Q: Which surface of the target does this 80-residue minibinder cover? The target is an OsmC-like protein from Sar, with this sequence: MTTDTGHSLRTDVPRKMGGKDEAPQPVEHLLAAYLGCTQATALYVGRMMSLRVESMEYDVTAFRDERGALELPIDAVPSVPARLQRISGTVAVHFKAGIDVTEGQLQILAEQTETRCPVANMIRASGCDIDVNWTVKKVARPED
The starting binder has this sequence: NITKKQLKRAMEKRGFDMSDEDDRRILDFLVRNYLLNPDLSILERMIARMAEAAKKGLIPTTINAYSSEEKKRIKKILSQ

Folding the sequences together gives this model.
């Protein structure tokens, strides 16, 4: 897959689903879009709050019911929807040194980012429960 | 200050099977999330939600992004 902006994307599926497992799966691409959108939105929201975000780290898991895609007979509507039901995990934000971020400020940053992120909004509109914890993480010092 | 061994035992008490690849991936996911945010109440809630998902037979898909330094720290801890 090629974008009009000149980037290449590949997709594959797990071997048990008939793929070669040589590129990211469709759900992995969706999660990458969610995280990329979250990062871009958090940079903007942080700037408007005078909280300079230096970097962000993420670790998330999405869950789905495989029956939504795989259920037989093939000519019947599956008993459950074929969508992500939940995304859980953690987003850790590294602020520029010398910024003292309160829990309230982190809460506003997290809430406004999720509200303003187009990809997150599309995911929630589908019925998916986004339950991601936001935290402040300082850069580790060599002597820690 | 939960170790991977302690977390593994906690998961096994909830019915997770460490011979299952998905359950091993969930263990590693929980370890990594605790390293990002070492809050026991959040960890306990995450374990409970993972157990709920497993009871429903839900399929997990995980993605993460860490700094190079943090990746090294994670690899060391996960290898035990």
């Amino acid at each position: 897959m090629t974008t009009d902006t000149g980037h290449s994307l590949r997709t594959d599926v797990p071997r048990k689903m008939g793929g070669k497992d040589e590129a990211p799966q469709p759900v992995e691409h969706l999660l990458a879009a969610y995280l990329g959108c979250t990062q871009a939105t958090a940079l903007y929201v942080g700037r408007m709050m005078s909280l300079r975000v230096e970097s962000m780290e993420y670790d998330v898991t999405a869950f789905r019911d495989e029956r939504g895609a795989l259920e037989l007979p093939i000519d019947a509507v599956p008993s459950v929807p074929a969508r992500l039901q939940r995304i859980s995990g953690t987003v850790a934000v590294h602020f520029k040194a010398g910024i003292d971020v309160t829990e309230g400020q982190l809460q506003i940053l997290a809430e406004q980012t999720e509200t303003r992120c187009p990809v997150a909004n599309m995911i929630r509109a589908s019925g998916c429960d986004i339950d991601v914890n936001w935290t402040v993480k300082k850069v580790a010092r060599p002597e820690d | 200050n939960i170790t991977k061994k302690q977390l593994k035992r906690a998961m096994e008490k909830r019915g997770f099977d460490m011979s299952d690849e998905d359950d091993r991936r969930i263990l590693d996911f929980l370890v990594r999330n605790y390293l990002l945010n070492p809050d026991l109440s959040i960890l306990e809630r995450m374990i409970a939600r993972m157990a709920e998902a497993a009871k429903k037979g839900l399929i997990p898909t995980t993605i993460n992004a860490y700094s190079s330094e943090e990746k090294k720290r994670i690899k060391k801890i996960l290898s035990q």

A: It covers a strand-rich face with a helix beside it. The binder's only strand, residues 59 to 65, pairs with the target strand around Y58 to R64 and reaches target helix residues V27 and L31. Its helix 2 lies over target D59 to T61 and G89 to T90, while helix 3 faces target F63, R86 and D131. The target offers greasy patches, but also many charges. Structures and outcomes alike are computed: a model's score for the predicted interface, not a laboratory measurement, settles each label.

Q: Take I63F+Y66Q. What do those binder residues do beforehand?

A: In the strand, I63 packs against target L31 and A32 and pairs through its backbone with V60. Y66, in the loop after it, packs on target E57 and D59 and hydrogen-bonds to D59. The double change is predicted to be strongly damaging, so the start remains the running best. F63 keeps its contacts and adds L35, but Q66 retains only E57. Losing tyrosine's hold on D59 may be the cost, though the pair can't be separated.

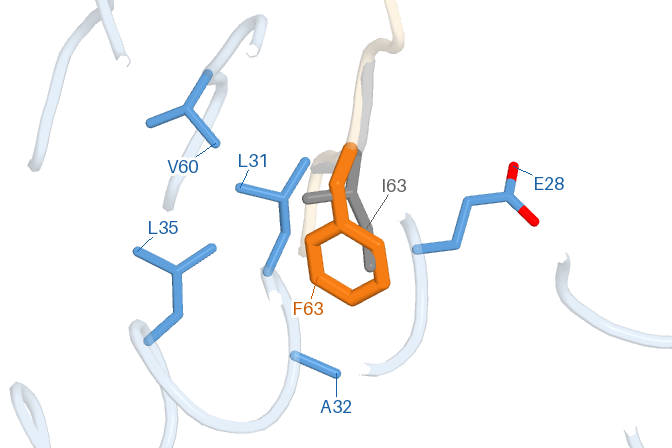
The I63F change, old side chain gray and new one orange, beside target residues L31, A32, L35 and V60 in blue. These views use one predicted model apiece and draw its polar contacts as dashes; the text counts only contacts that most of the models share.

Q: Now R32E+L58F, again on the start?

A: R32, in helix 2, forms a salt bridge with target D59. L58, in the loop before the strand, packs on target F63, R64, D65 and Q85. This design scores far below the running best, which stays. F58 touches the same four residues, whereas E32 sets a negative charge against negative D59. That repulsion is the likelier problem.

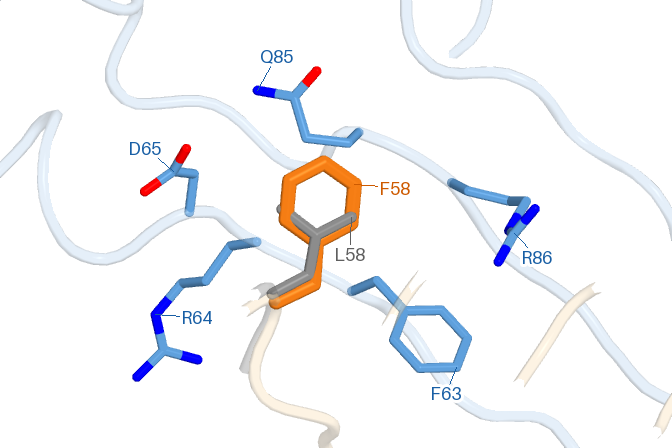
The L58F change beside target residues F63, R64, D65 and Q85.

Q: What about N33Q+L58R+A65Y?

A: N33, in helix 2, packs on target G89 and hydrogen-bonds to T90, both side chain and backbone. L58 has the loop contacts just described, and A65, in the strand, pairs with and packs on target Y58. Together the changes are predicted to be severely damaging, and the start is kept. Yet Q33 holds its contacts and adds the backbone of D59, R58 gains a hydrogen bond to Q85, and Y65 still pairs with Y58. Elsewhere, binder E52 loses its salt bridge with target R86. The contacts don't explain so large a drop.

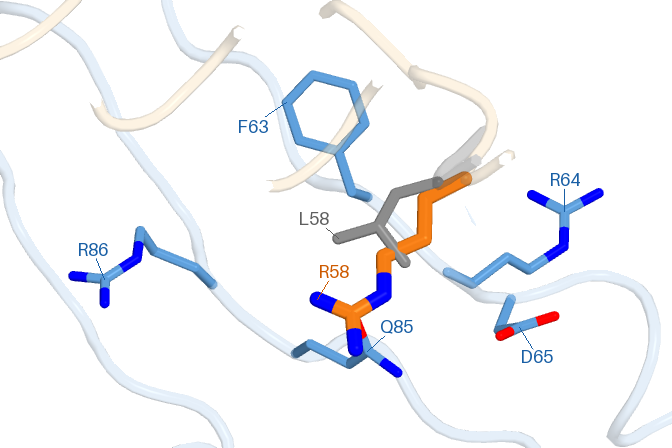
The L58R change beside target residues F63, R64, D65 and Q85.

Q: And N33Y+R49W+I63L?

A: N33 bonds to target T90, and I63 sits against L31 and A32. R49, in helix 3, packs on target R86 despite the like charge and makes salt bridges with D129 and D131. The design scores below the running best, so nothing is carried forward. Y33 keeps only G89, W49 packs on F63 and R86 without the salt bridges, and L63 adds L35. Losing asparagine's polar bonds to T90 is one plausible cost among several.

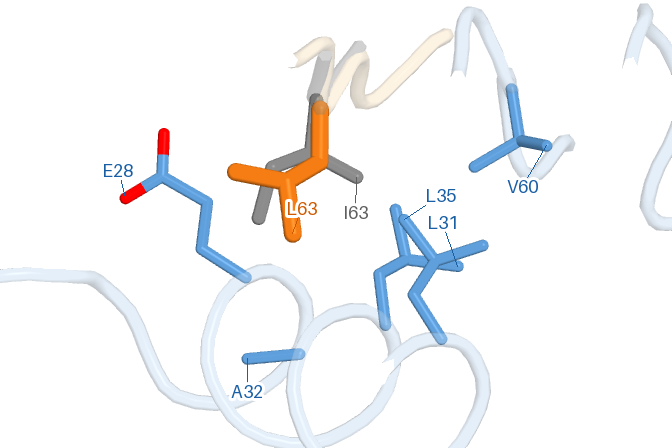
The I63L change beside target residues L31, A32, L35 and V60.

Q: How does L58A+I63P+N64H fare?

A: L58 packs around target F63, I63 pairs with V60, and N64, next in the strand, packs on D59. The three changes are predicted to be heavily damaging; the start stands. The model no longer places the binder with confidence, so there are no new contacts to read. Proline has no backbone N–H to offer, which may well disrupt the strand pairing at 63.

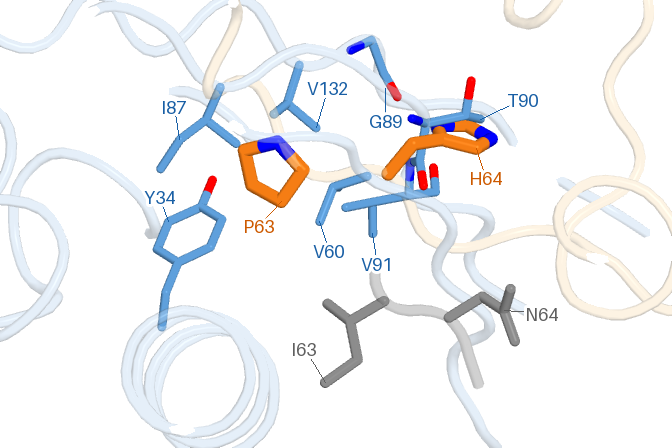
The I63P and N64H changes, laid onto the earlier design's pose, near target residues V60, G89 and T90.

Q: Next, I59K+I63V+A65K, all in the strand?

A: I59 pairs with target R64 and packs on R64 and E66. I63 rests on L31 and A32, and A65 lies along Y58. This combination is predicted to be advantageous and becomes the running best, so all three changes are carried forward. Every backbone pairing survives. K59 sits near target K16, a like charge, but also against E66; V63 packs on E28, L31 and L35; K65 gains a hydrogen bond to Q39. Lysines at the strand's ends probably suit this polar, partly acidic rim, though no single change can claim the gain.

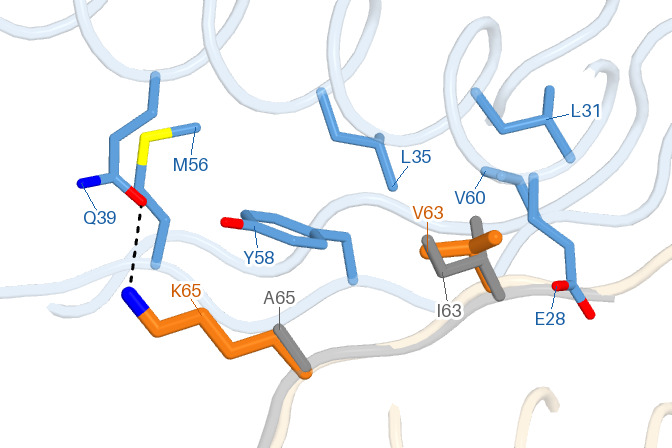
The I63V and A65K changes beside target residues E28, L31, L35, Q39 and Y58.

Q: With those in place, what of L36N+R49P?

A: L36, in helix 2, packs on target E57 and T90. R49 has its salt bridges with D129 and D131 and now a backbone hydrogen bond to R86. The pair scores below the running best and is dropped. N36 makes only light contact with E57, T90 and A92, P49 just grazes R86, and binder E70 loses its hold on target E57 and K137. Asparagine is smaller and more polar than leucine, so weaker packing at 36 is a reasonable suspicion.

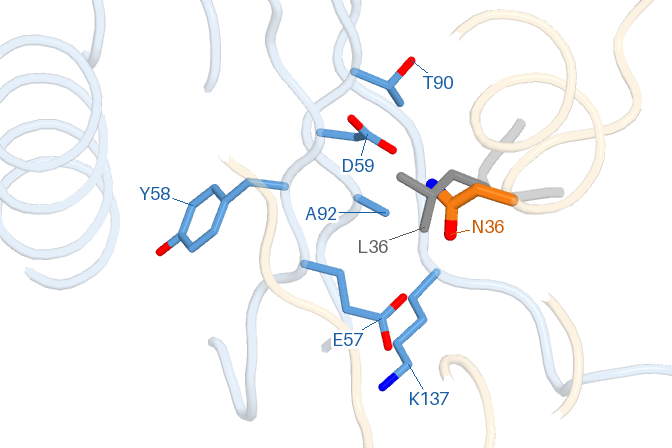
The L36N change beside target residues E57, T90 and A92.

Q: Does L36T+Y66S do any differently?

A: Here L36 covers target E57 and T90, while Y66 packs on E57 and D59 and hydrogen-bonds to D59. The design lands far below the running best, which is unchanged. T36 keeps T90 alone, and S66 keeps E57 alone. Both replacements are smaller, and the lost contact probably matters, but the blame can't be divided.

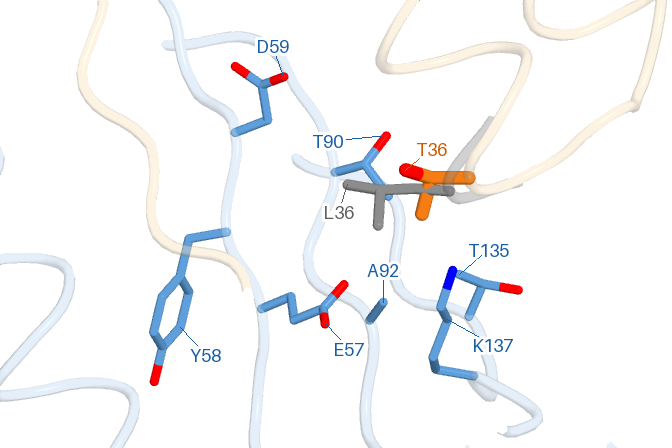
The L36T change beside target residues E57 and T90.

Q: And R49K+M50S, both in helix 3?

A: R49 contacts target R86, D129 and D131; M50 packs on F63. These changes are predicted to be advantageous, and both join the running best. K49 still lies against R86, a like charge, but drops the salt bridges, and S50 has no steady contact with the target. Fewer contacts accompany a better score, so the contacts don't explain the gain.

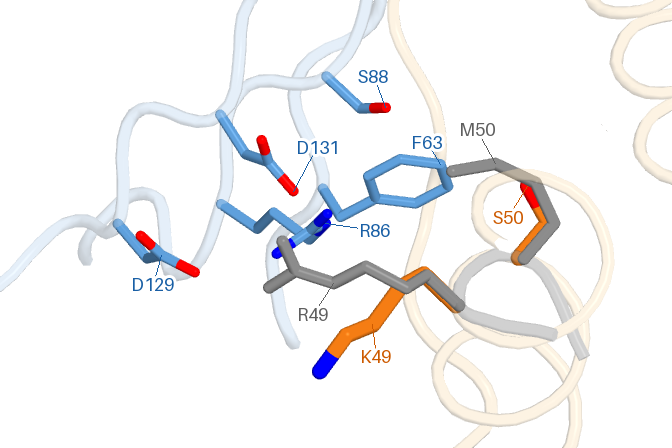
The R49K and M50S changes beside target residues F63, R86, D129 and D131.

Q: What happens with A53D+E70T?

A: A53, in helix 3, packs on target F63. E70, in helix 4, packs on E57 and forms a salt bridge with K137. The pair is predicted to be tolerated, scoring level with the running best, which is kept. D53 gains a salt bridge with R86, while T70 exchanges the one to K137 for a hydrogen bond to E57. One charge pairing gained and one lost may roughly cancel.

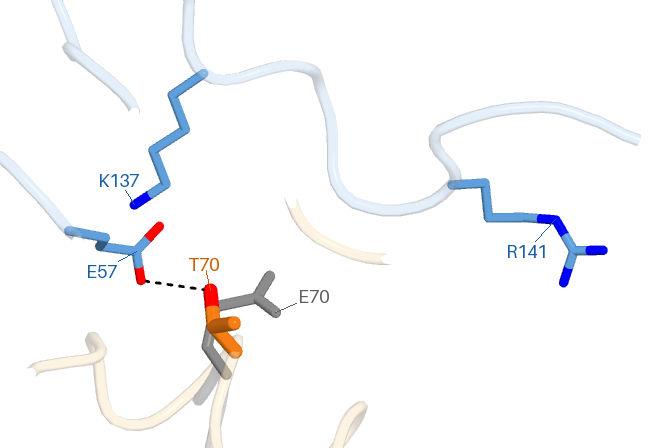
The E70T change beside target residues E57 and K137.

Q: Consider N33S+L35F+N37L.

A: N33 bonds to target T90, L35 has no steady contact with the target, and N37, in the loop after helix 2, packs on T135. Predicted to be badly damaging, the trio is discarded. The binder loses its confident placement, leaving no contacts to compare. Serine is shorter than asparagine and may not reach T90, but that is only a guess.

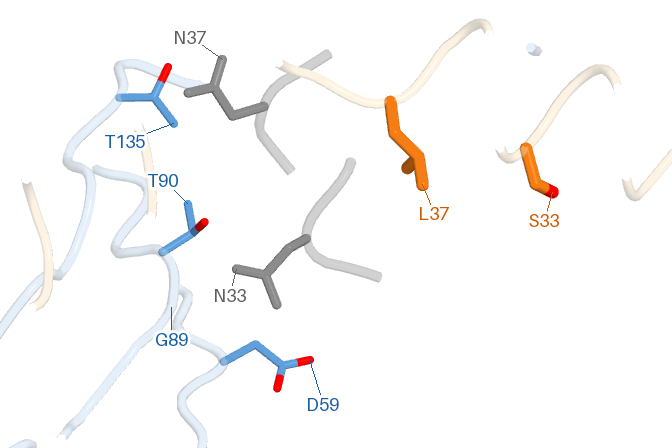
The N33S and N37L changes, laid onto the earlier design's pose, near target residues G89, T90 and T135.

Q: And L36E+K49R+K59S?

A: L36 now packs on target Y58 and T90, K49 on R86, and K59 on R64 and E66 while pairing with R64. The design falls far below the running best, which holds. Again the binder isn't confidently placed. Exchanging greasy leucine for charged glutamate is a likely contributor, though not an isolated one.

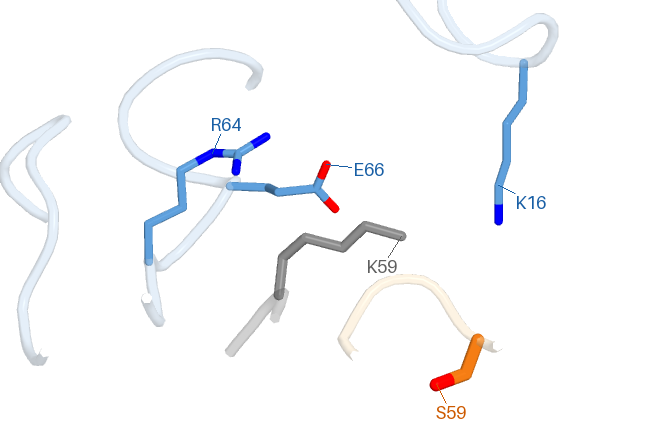
The K59S change, laid onto the earlier design's pose, near target residues K16, R64 and E66.

Q: Then N37L+K59F+R73K?

A: N37 packs on target T135, K59 lies by R64 and E66, and R73, in helix 4, has no steady contact with the target. Strong damage is predicted, and the running best stays. No confident placement emerges here either. Phenylalanine gives up the positive charge near E66, which may hurt, but N37L could be equally at fault.

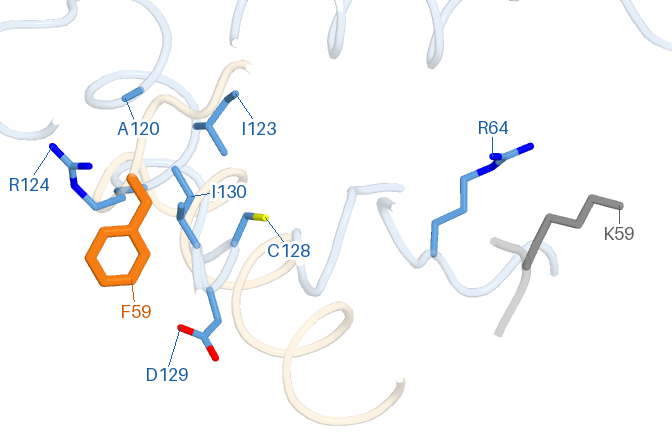
The K59F change, laid onto the earlier design's pose, near target residues R64, D129 and I130.

Q: How about F29M+R32A+V63Y?

A: F29, in helix 2, packs broadly on target D59, V60, T61, S88 and G89. R32 has its salt bridge with D59, and V63 packs on E28, L31 and L35. The combination is predicted to be damaging and goes no further. M29 and A32 make only light contact, though Y63 still packs on the target helix and N33 picks up D59. Alanine can't replace arginine's charge beside D59, a probable part of the loss.

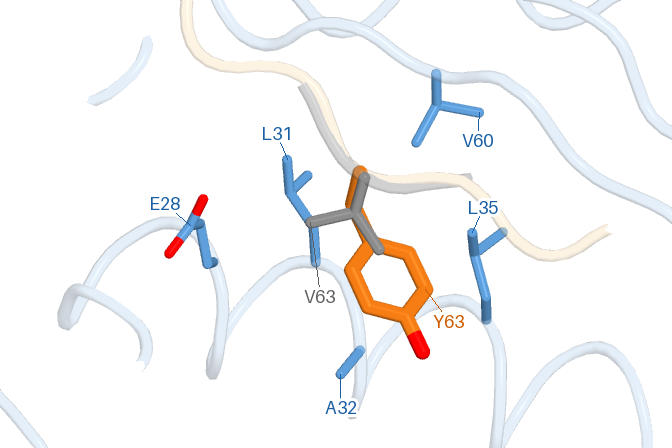
The V63Y change beside target residues E28, L31, A32, L35 and V60.

Q: And N33R+K49R?

A: N33 packs on target G89 and bonds to T90; K49 packs on R86. This design scores far below the running best, so neither change is kept. R49 has the same contacts as K49. R33 loses G89 and the bonds to T90, packing on T90 and hydrogen-bonding to N133 instead. The larger, charged side chain probably fits this spot poorly.

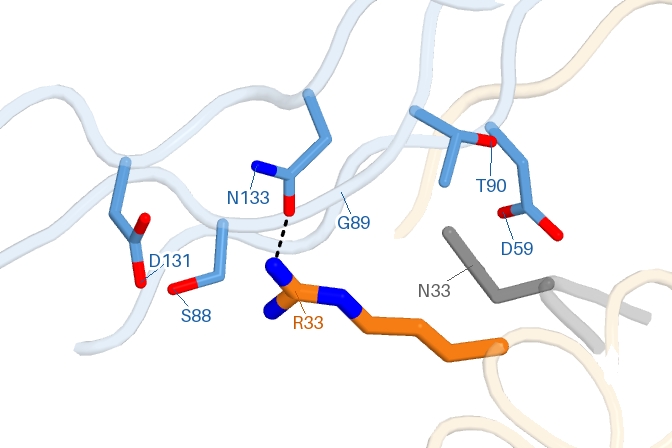
The N33R change beside target residues G89, T90 and N133.

Q: What if S68E accompanies A53D+E70T?

A: A53 packs on target F63, E70 holds E57 and K137, and S68, at the start of helix 4, has no steady contact with the target. The trio is predicted to be tolerated, level with the running best, which remains. D53 and T70 make the same new contacts as before, and E68 still finds none. A residue facing away from the target would be expected to matter little.

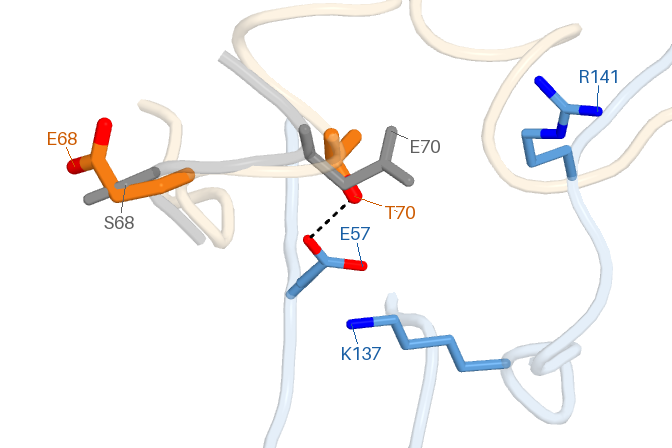
The E70T and S68E changes near target residues E57 and K137.

Q: And R32A+L35A+K59H?

A: R32 forms its salt bridge with target D59, L35 has no steady contact, and K59 pairs with R64 and packs on R64 and E66. The design scores below the running best and is set aside. A32 still packs on D59 but without the salt bridge; H59 keeps the pairing and E66 but not its packing on R64; K65 loses Q39. The missing charge pair at D59 is again a plausible cost.

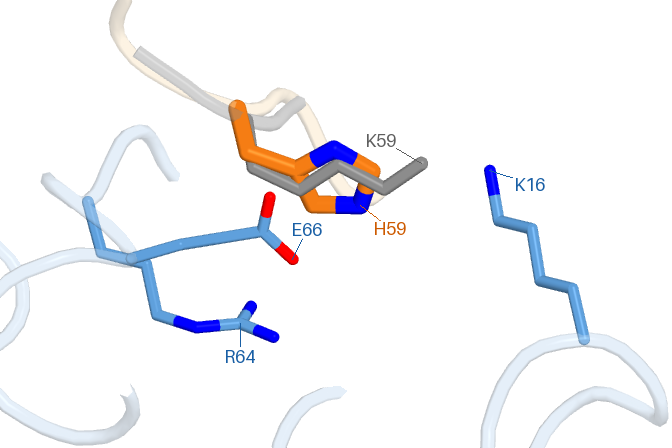
The K59H change beside target residues K16, R64 and E66.

Q: Which design finishes best?

A: The one carrying I59K+I63V+A65K and R49K+M50S, predicted to score far above the start: NITKKQLKRAMEKRGFDMSDEDDRRILDFLVRNYLLNPDLSILERMIAKSAEAAKKGLKPTTVNKYSSEEKKRIKKILSQ

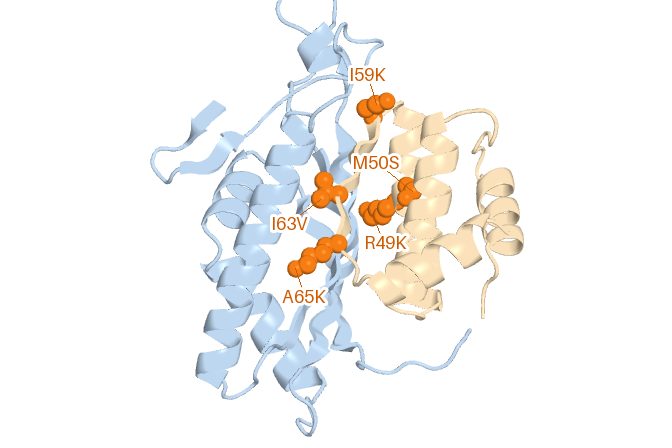
The whole final complex, target pale blue and binder pale orange, with the side chains that differ from the start as orange spheres.

Q: So what does this target want from a binder?

A: The predictions favor a strand that keeps its backbone pairing with target Y58, V60, A62 and R64. Within it, they favor lysine at 59 and 65 and a compact greasy residue, valine, at 63, against the target helix. Phenylalanine, leucine, proline and tyrosine at 63 all appear in designs that score lower, though never alone.

Helix 2 carries much of the rest. It seems to want arginine at 32 opposite D59, asparagine at 33 for T90, leucine at 36 and a broad aromatic at 29. Every replacement tried at these four positions sits in a losing design, always with other changes. Leucine at 58 and tyrosine at 66 have the same record, with the same doubt.

Helix 3 accepts lysine at 49 and serine at 50 together, so more contact isn't always better. Positions 53, 68 and 70 look forgiving in the combinations tried. What to avoid is a negative charge facing D59, a polar or charged side chain at 36, and proline in the pairing strand.